User: A phenylalanine lies among leucines and acidic residues on a helical face of the flagellar protein FliS, from a Planctomycetaceae bacterium. What does a nanobody need in order to fit there?

The target sequence is MKAHLKYQQNAIQSWMRIDMLLYIYDKTVQYTQTGIQLIESGRTQELPMARLQLQKAIVVITDGLDQDGGELPMNIRRLCLFILDLIRGESATDWKTALELLTELREGFQSIEQEARELECRGVIRGLDPVRG

The starting nanobody is EVQLVESGGGLVQPGGSLRLSCAASGSISFIHRMAWYRQAPGKGRELVAGITFLGFINYADSVKGRFTISRDNAKNTLYLQMNSLRPEDTAVYYCAFRGYDRAIRELEDYWGQGTLVTVSS

The predicted pose of the binder on its target:
Amino acid sequence: MKAHLKYQQNAIQSWMRIDMLLYIYDKTVQYTQTGIQLIESGRTQELPMARLQLQKAIVVITDGLDQDGGELPMNIRRLCLFILDLIRGESATDWKTALELLTELREGFQSIEQEARELECRGVIRGLDPVRG
Amino acid sequence: EVQLVESGGGLVQPGGSLRLSCAASGSISFIHRMAWYRQAPGKGRELVAGITFLGFINYADSVKGRFTISRDNAKNTLYLQMNSLRPEDTAVYYCAFRGYDRAIRELEDYWGQGTLVTVSS
Repeated sequence: MKAHLKYQQNAIQSWMRIDMLLYIYDKTVQYTQTGIQLIESGRTQELPMARLQLQKAIVVITDGLDQDGGELPMNIRRLCLFILDLIRGESATDWKTALELLTELREGFQSIEQEARELECRGVIRGLDPVRG
Repeated sequence: EVQLVESGGGLVQPGGSLRLSCAASGSISFIHRMAWYRQAPGKGRELVAGITFLGFINYADSVKGRFTISRDNAKNTLYLQMNSLRPEDTAVYYCAFRGYDRAIRELEDYWGQGTLVTVSS
């Protein structure tokens, strides 16, 4: 637990702020859901724009990773590359796989946000809530 | 074609320890969720502990502080270290993996055959 939490906190501190990260993950889930809806309704001519939006969001995630940050950033990068491969086509099954993986990524970081904010409120982690003391 | 092979179960006295292992073989990759479930006699199957590909972990309240889940992504192997065992931990323990099956090109759930853990004096 303590080693796992510190590893995740170090990765966050070496990348964008946790709020921006969660925003980007929320967008990837939304874009993937849109793509699935387009595929299942036969509106595949509109799919390229949804794919582009999702691809851009995933690139933002990968560009923000610290390659020297250990196992977690490396695994996120591998997962993102796999997802980019899944969404190249028009397979609803592939896009649903991507949705499940992105949803888990978002849920994992949501749990860290709560723990990080709790530690900052108790003064364990400086600089995340300087106004409240 | 995907097979989960469990090991490590057995009989142990209260306060003892056991380590369960579960290895996956076949066309499975990107094992997204790995978990141990257990089923005591006359009860439903319940989640004991889960771990994701990225290392996020959750435990049932009844085992927190006593059980430790871990995995080896390179070997597609899941572990459960069970310490301070109690009679109420007696159950058949199942591993469950959800991963990408390249043969059918989708995520699927796979279950092990179960391994019996008996805690009694």

Reply: Each candidate adds mutations to the template, meaning the best design so far, and is compared with it. All structures and effects on binding come from computation, not experiment. Residues are numbered sequentially along each chain, without an antibody scheme.

User: What happens with His32Lys in CDR1 and Phe56Ile in CDR2?

Reply: The pair is predicted to be advantageous, and this candidate becomes the template. His32 rests against the target's Glu100, Leu101 and Glu104, hydrogen bonding to Glu104. Lys32 keeps that packing and forms salt bridges with both glutamates. Ile56 only grazes the target's Gly108, whereas Phe56 covers Gly108, Phe109 and Ile112. Elsewhere, the binder's Phe30 reaches Leu101, Phe53 shifts its packing from Asn75 to Glu104, and Tyr100 gains a hydrogen bond to Asp94. A positive charge between acidic side chains is a plausible source of the gain, though neither mutation is tested alone.

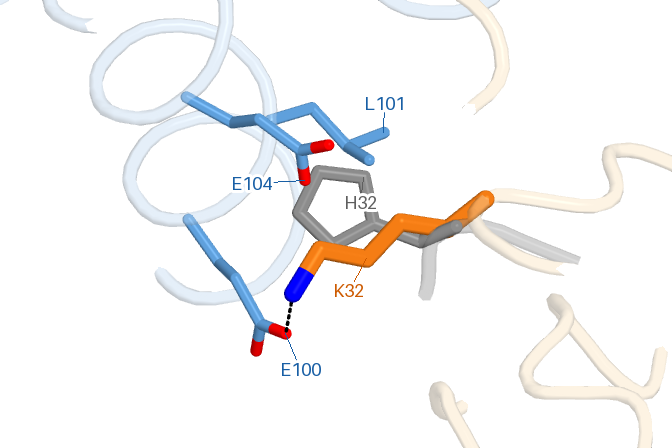
His32Lys beside target Glu100, Leu101 and Glu104, with the old side chain gray, the new one orange and target residues blue. The close-ups each come from a single predicted structure, whose polar contacts are dashed; the description keeps to bonds found in a majority of the models.

User: How about Ser29Leu in CDR1 with Glu106Lys in CDR3?

Reply: The predicted effect is negative. Leu29 settles against the target's Phe82, which serine only brushes. Glu106 skims the target's Thr93 and Thr97, and Lys106 skims just Thr97. These contacts do not explain the loss, but added packing evidently does not guarantee a better design.

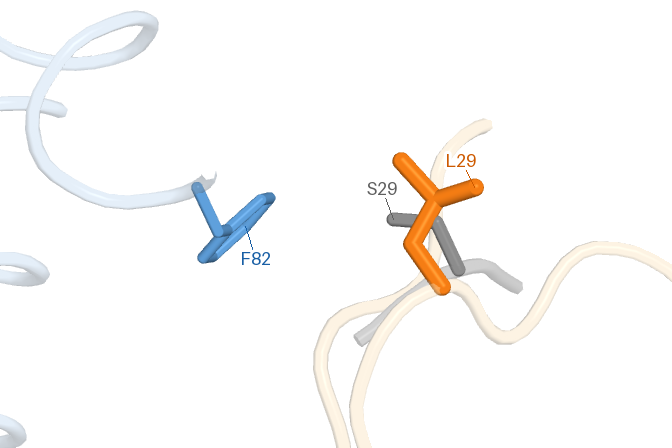
Ser29Leu next to target Phe82.

User: And Asn58Asp in CDR2 with Glu108Ile in CDR3?

Reply: This candidate is predicted to be advantageous, so both mutations join His32Lys and Phe56Ile in the template. Neither position has a lasting contact with FliS before or after, which leaves the gain unexplained.

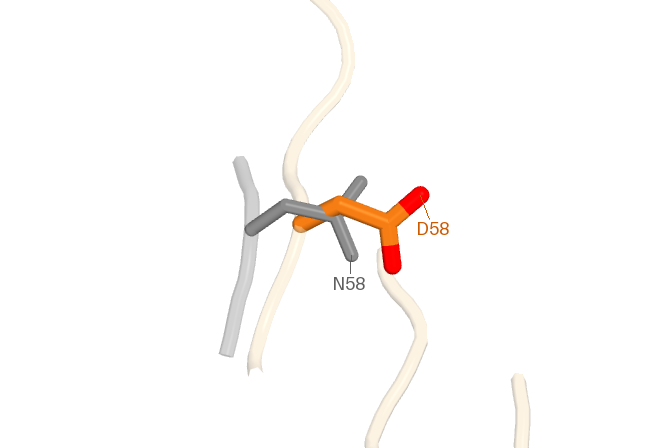
Asn58Asp, with no target residue near enough to be drawn.

User: What do Arg105Ser and Leu107Phe do in CDR3?

Reply: They are predicted to be damaging. Arg105 forms a salt bridge with the target's Asp94, while the short, neutral serine scarcely reaches Thr93 and Asp94. Phe107 keeps leucine's contact with the target's Thr97 and extends to Leu101, but the binder's Phe30 and Lys32 lose their packing on Leu101, and Lys32 also on Glu100. The missing charge, crowding by the ring, or both could be responsible.

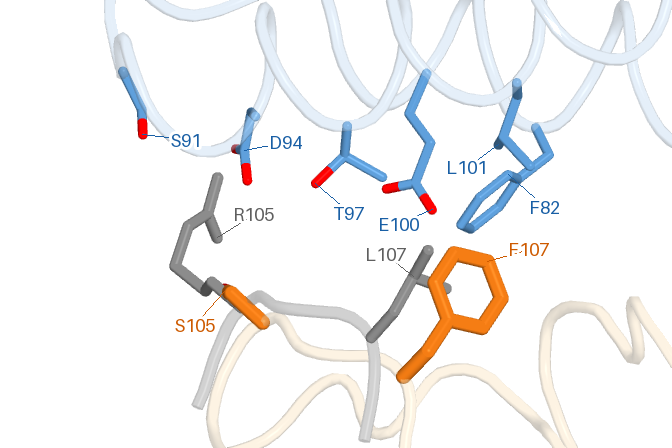
Leu107Phe and Arg105Ser with target Phe82, Asp94, Thr97, Glu100 and Leu101.

User: What about Ile56Thr in CDR2 and Tyr100Val in CDR3?

Reply: Here the predicted effect is strongly negative. Tyr100 lies against the target's Phe82 and Leu86 and hydrogen bonds to Asp94. Valine, shorter and without a hydroxyl, retains only Phe82, and the binder's Phe30 loses its own contact with that ring. Thr56 gives up a faint touch on the target's Gly108. New contacts elsewhere, including a salt bridge from binder Arg98 to Glu100, do not compensate. Losing the tyrosine seems the likelier cause, although the pairing leaves that open.

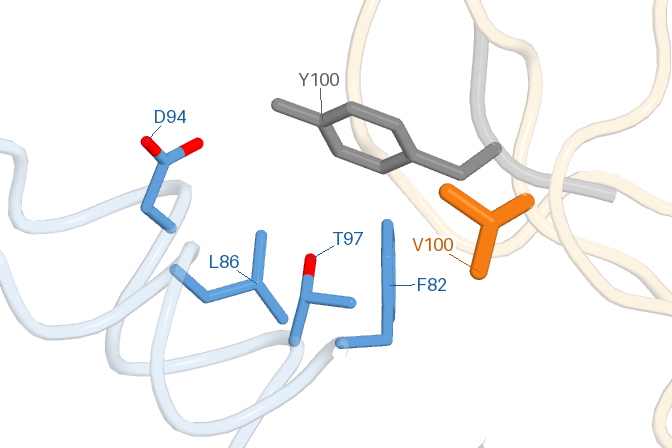
Tyr100Val with target Phe82, Leu86, Asp94 and Thr97.

User: How does Thr52Ser in CDR2 fare with Arg105Lys?

Reply: The pair is predicted to be tolerated, with no clear gain, so the template stays. Serine, like threonine, just brushes the target's Glu104. Lys105 preserves the salt bridge to Asp94, packs against it and adds a backbone hydrogen bond with Thr93. Set beside Arg105Ser, this suggests that a long, positive side chain matters more than arginine specifically.

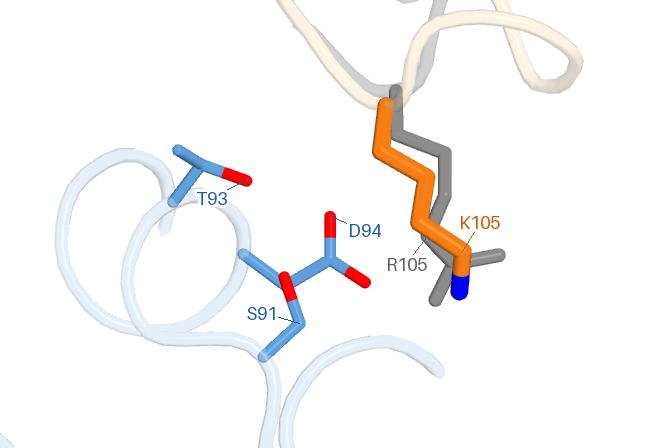
Arg105Lys near target Ser91, Thr93 and Asp94.

User: What follows from Phe30Leu in CDR1 and Ile56Tyr?

Reply: The combination is predicted to be damaging. Leu30 meets the same target residues as phenylalanine: Leu79, Phe82 and Leu101. Tyr56 sits more firmly on the target's Gly108 than isoleucine does, and the binder's Phe53 moves from Glu104 toward Asn75 and Arg78. A broad ring at position 30 may fill the hydrophobic patch better, but the tyrosine could also carry the cost.

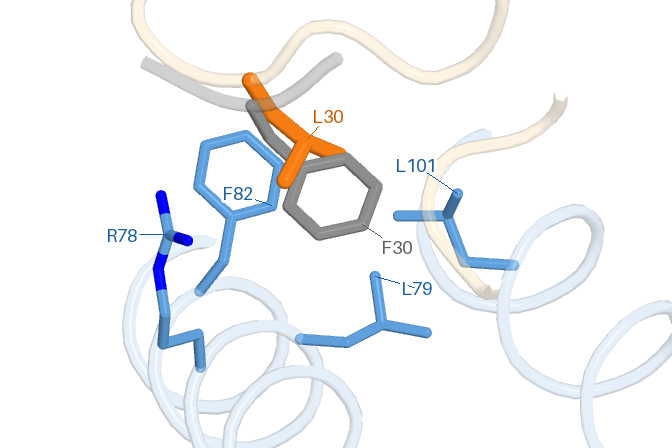
Phe30Leu among target Arg78, Leu79, Phe82 and Leu101.

User: And Thr52Arg with Leu54Glu, both in CDR2?

Reply: Their predicted effect is negative. Arg52 still hardly meets the target's Glu104 and forms no salt bridge, despite its charge. Leu54 nestles against the target's Leu72 and Leu105, while Glu54 keeps only Leu72. A carboxylate is probably a poor match for these leucines, since it must shed water without gaining a polar partner.

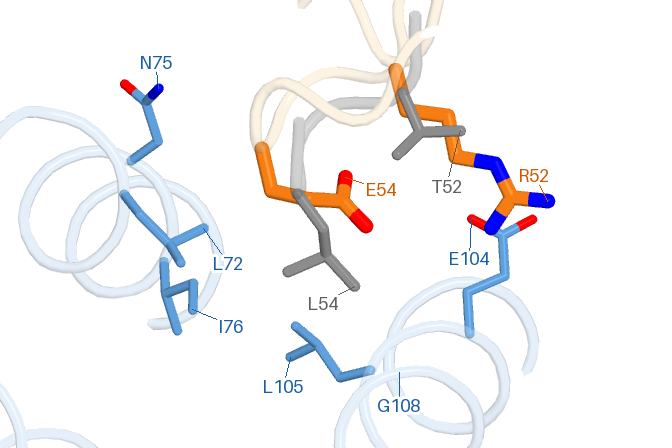
Leu54Glu and Thr52Arg with target Leu72, Asn75, Ile76, Glu104 and Leu105.

User: What is the outcome for Tyr100Trp and Leu107Asn?

Reply: They are predicted to be severely damaging. Trp100 keeps the target's Phe82 and Leu86 and adds Thr93 and Thr97, but the hydrogen bond to Asp94 disappears. Asn107 gives up leucine's packing on Thr97 and merely grazes the target's Glu100. Both valine and tryptophan at position 100 lose the Asp94 bond, which hints that the tyrosine hydroxyl matters, though each comes with another mutation.

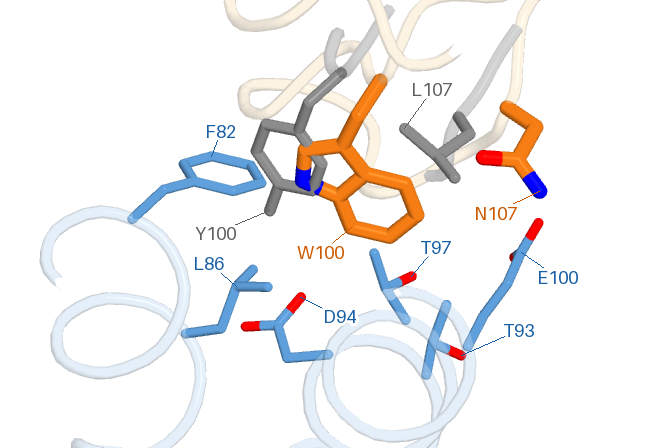
Tyr100Trp and Leu107Asn with target Phe82, Leu86, Thr93, Asp94, Thr97 and Glu100.

User: How about Ile57Thr in CDR2 and Glu106Gly?

Reply: The predicted effect is neutral, and neither is carried forward. Position 57 makes no stable contact with either side chain. Glu106 has none in this template, and Gly106 only skims the target's Thr97, so the interface changes little.

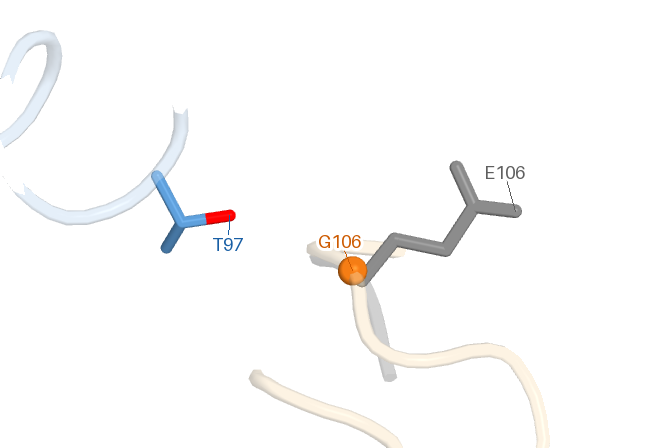
Glu106Gly near target Thr97.

User: What do Lys32Arg and Thr52Ile give?

Reply: A strongly negative effect is predicted. Arg32 keeps the packing on the target's Leu101 and the salt bridge to Glu104, but loses both the packing and the bridge that lysine makes with Glu100. Ile52, like threonine, stays at the fringe of Glu104, while the binder's Phe53 leaves that residue for Asn75 and Arg78. Charge alone may be insufficient at position 32, with lysine's compact tip fitting between the glutamates better than arginine's flat group. Ile52 may contribute too.

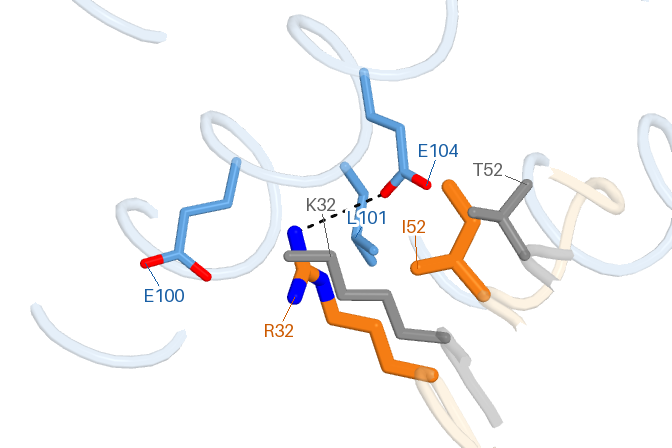
Lys32Arg and Thr52Ile beside target Glu100, Leu101 and Glu104.

User: And Lys32Ile with Phe53Tyr in CDR2?

Reply: This candidate is predicted to be highly damaging. Ile32 retains the target's Leu101 but cannot bridge to Glu100 or Glu104. Tyr53 keeps phenylalanine's backbone hydrogen bond with Asn75 and its packing on Leu79, yet loses Glu104. The binder's Arg98 picks up a salt bridge to Glu100, apparently too little to replace what is lost at the acidic patch.

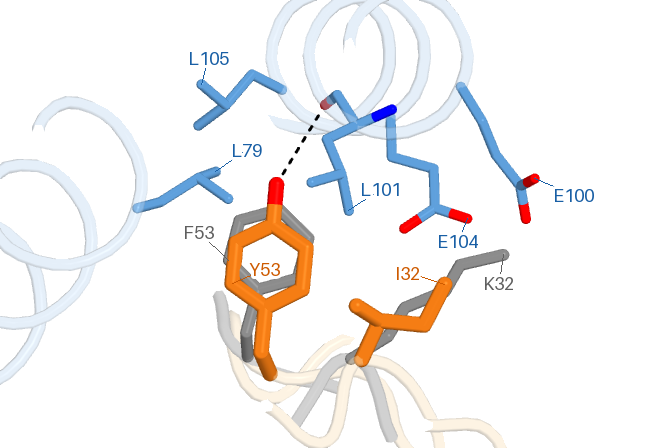
Phe53Tyr and Lys32Ile with target Leu79, Glu100, Leu101, Glu104 and Leu105.

User: What about Lys32Tyr and Phe53Leu at the same positions?

Reply: The predicted effect is negative. Tyr32 spreads over the target's Leu79, Leu101 and Glu104, without lysine's salt bridges. Leu53 keeps the backbone bond with Asn75 and leans on that residue, leaving Leu79 and Glu104. Tyrosine thus covers surface that Phe53 vacates, which might explain why the loss is smaller than in the previous candidate.

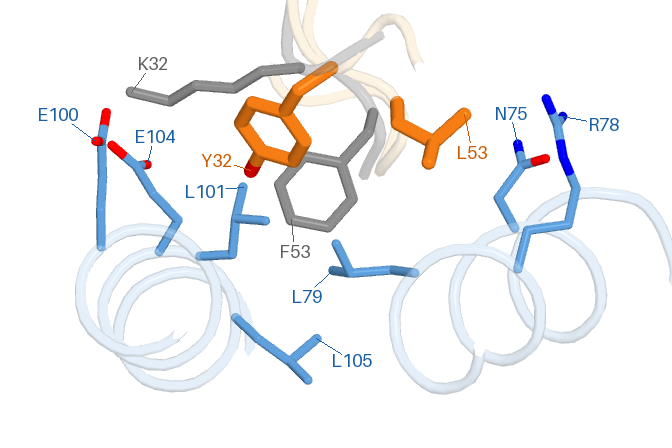
Lys32Tyr and Phe53Leu with target Asn75, Leu79, Glu100, Leu101 and Glu104.

User: How do Phe30Tyr and Leu54His fare?

Reply: They are predicted to be severely damaging. In the template, Phe30 contacts the target's Leu79, Phe82 and Leu101, and Leu54 contacts Leu72 and Leu105. The candidate cannot be placed reliably on FliS, so its contacts are unknown. Both mutations add polarity at positions facing hydrophobic surface, which is one possible reason.

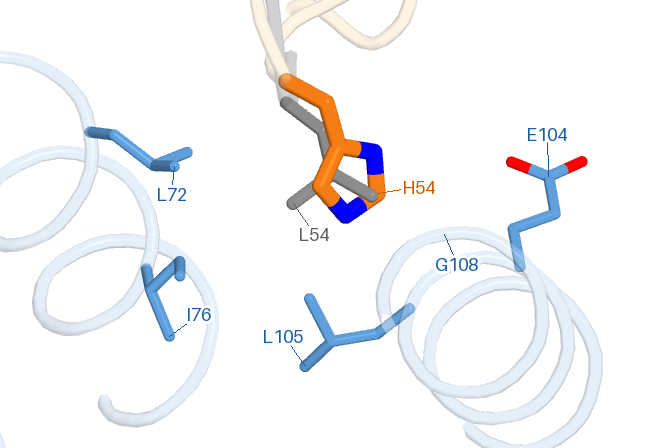
Leu54His with target Leu72, Ile76, Glu104, Leu105 and Gly108.

User: What happens with Ser29Gly in CDR1 and Gly99Val in CDR3?

Reply: These are predicted to be damaging. Gly29 loses serine's light touch on the target's Phe82, and position 99 has no persistent contact either way. The binder's Phe53 again trades Glu104 for Asn75 and Arg78. The direct contacts explain little, though adding or removing glycine could alter the shapes the loops adopt.

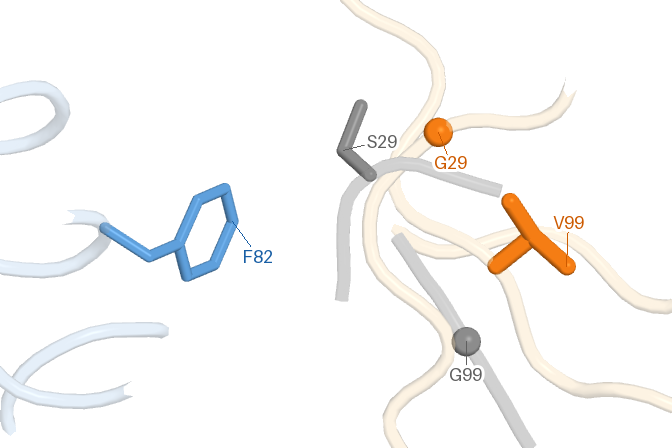
Ser29Gly and Gly99Val with target Phe82.

User: And Phe53Gln with Leu54Phe?

Reply: The predicted effect is strongly negative. Gln53 holds the backbone bond with the target's Asn75 but loses the ring's packing on Leu79 and Glu104. Phe54 keeps Leu72 and Leu105 and adds Asn75, Ile76 and Leu79. Either that wider contact cannot make up for losing Phe53, or the larger residue itself fits poorly.

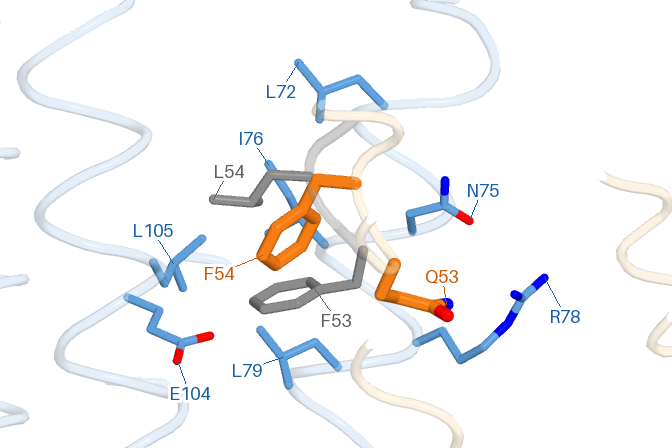
Leu54Phe and Phe53Gln with target Leu72, Asn75, Ile76, Leu79, Glu104 and Leu105.

User: Which design comes out best overall?

Reply: It is the template carrying His32Lys, Phe56Ile, Asn58Asp and Glu108Ile. It is predicted to bind far better than the starting nanobody, and its interface is modelled with confidence.

Its sequence is EVQLVESGGGLVQPGGSLRLSCAASGSISFIKRMAWYRQAPGKGRELVAGITFLGIIDYADSVKGRFTISRDNAKNTLYLQMNSLRPEDTAVYYCAFRGYDRAIRELIDYWGQGTLVTVSS

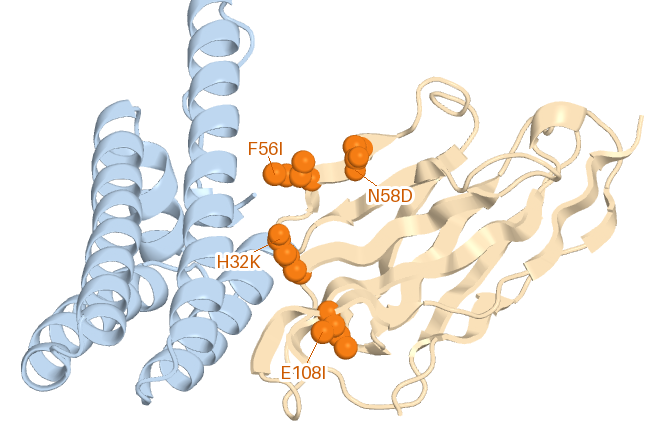
The whole final complex, with the target pale blue, the binder pale orange and side chains that differ from the start as orange spheres.

User: So what does this target want from a binder?

Reply: The predictions favor hydrophobic packing bordered by positive charges, though paired mutations make each position's role an inference. The binder's Phe30 covers the target's Leu79, Phe82 and Leu101, Phe53 lies on Leu79 and Glu104, and Leu54 meets Leu72 and Leu105. At binder position 100, tyrosine offers both a ring for Phe82 and Leu86 and a hydrogen bond for Asp94, while Leu107 rests on Thr97.

For the target's acidic residues, the predictions favor lysine at 32, bridging Glu100 and Glu104, and arginine or lysine at 105, facing Asp94. The binder's framework contributes as well: Arg71 pairs with the target's Glu71, and Asn73 hydrogen bonds to Glu71 and Asn75.

They disfavor candidates that remove the salt bridges at 32 or 105, put more polar side chains at 30, 53 or 54, or replace Tyr100. Extra bulk that touches more of FliS is also disfavored when it comes with the loss of these interactions.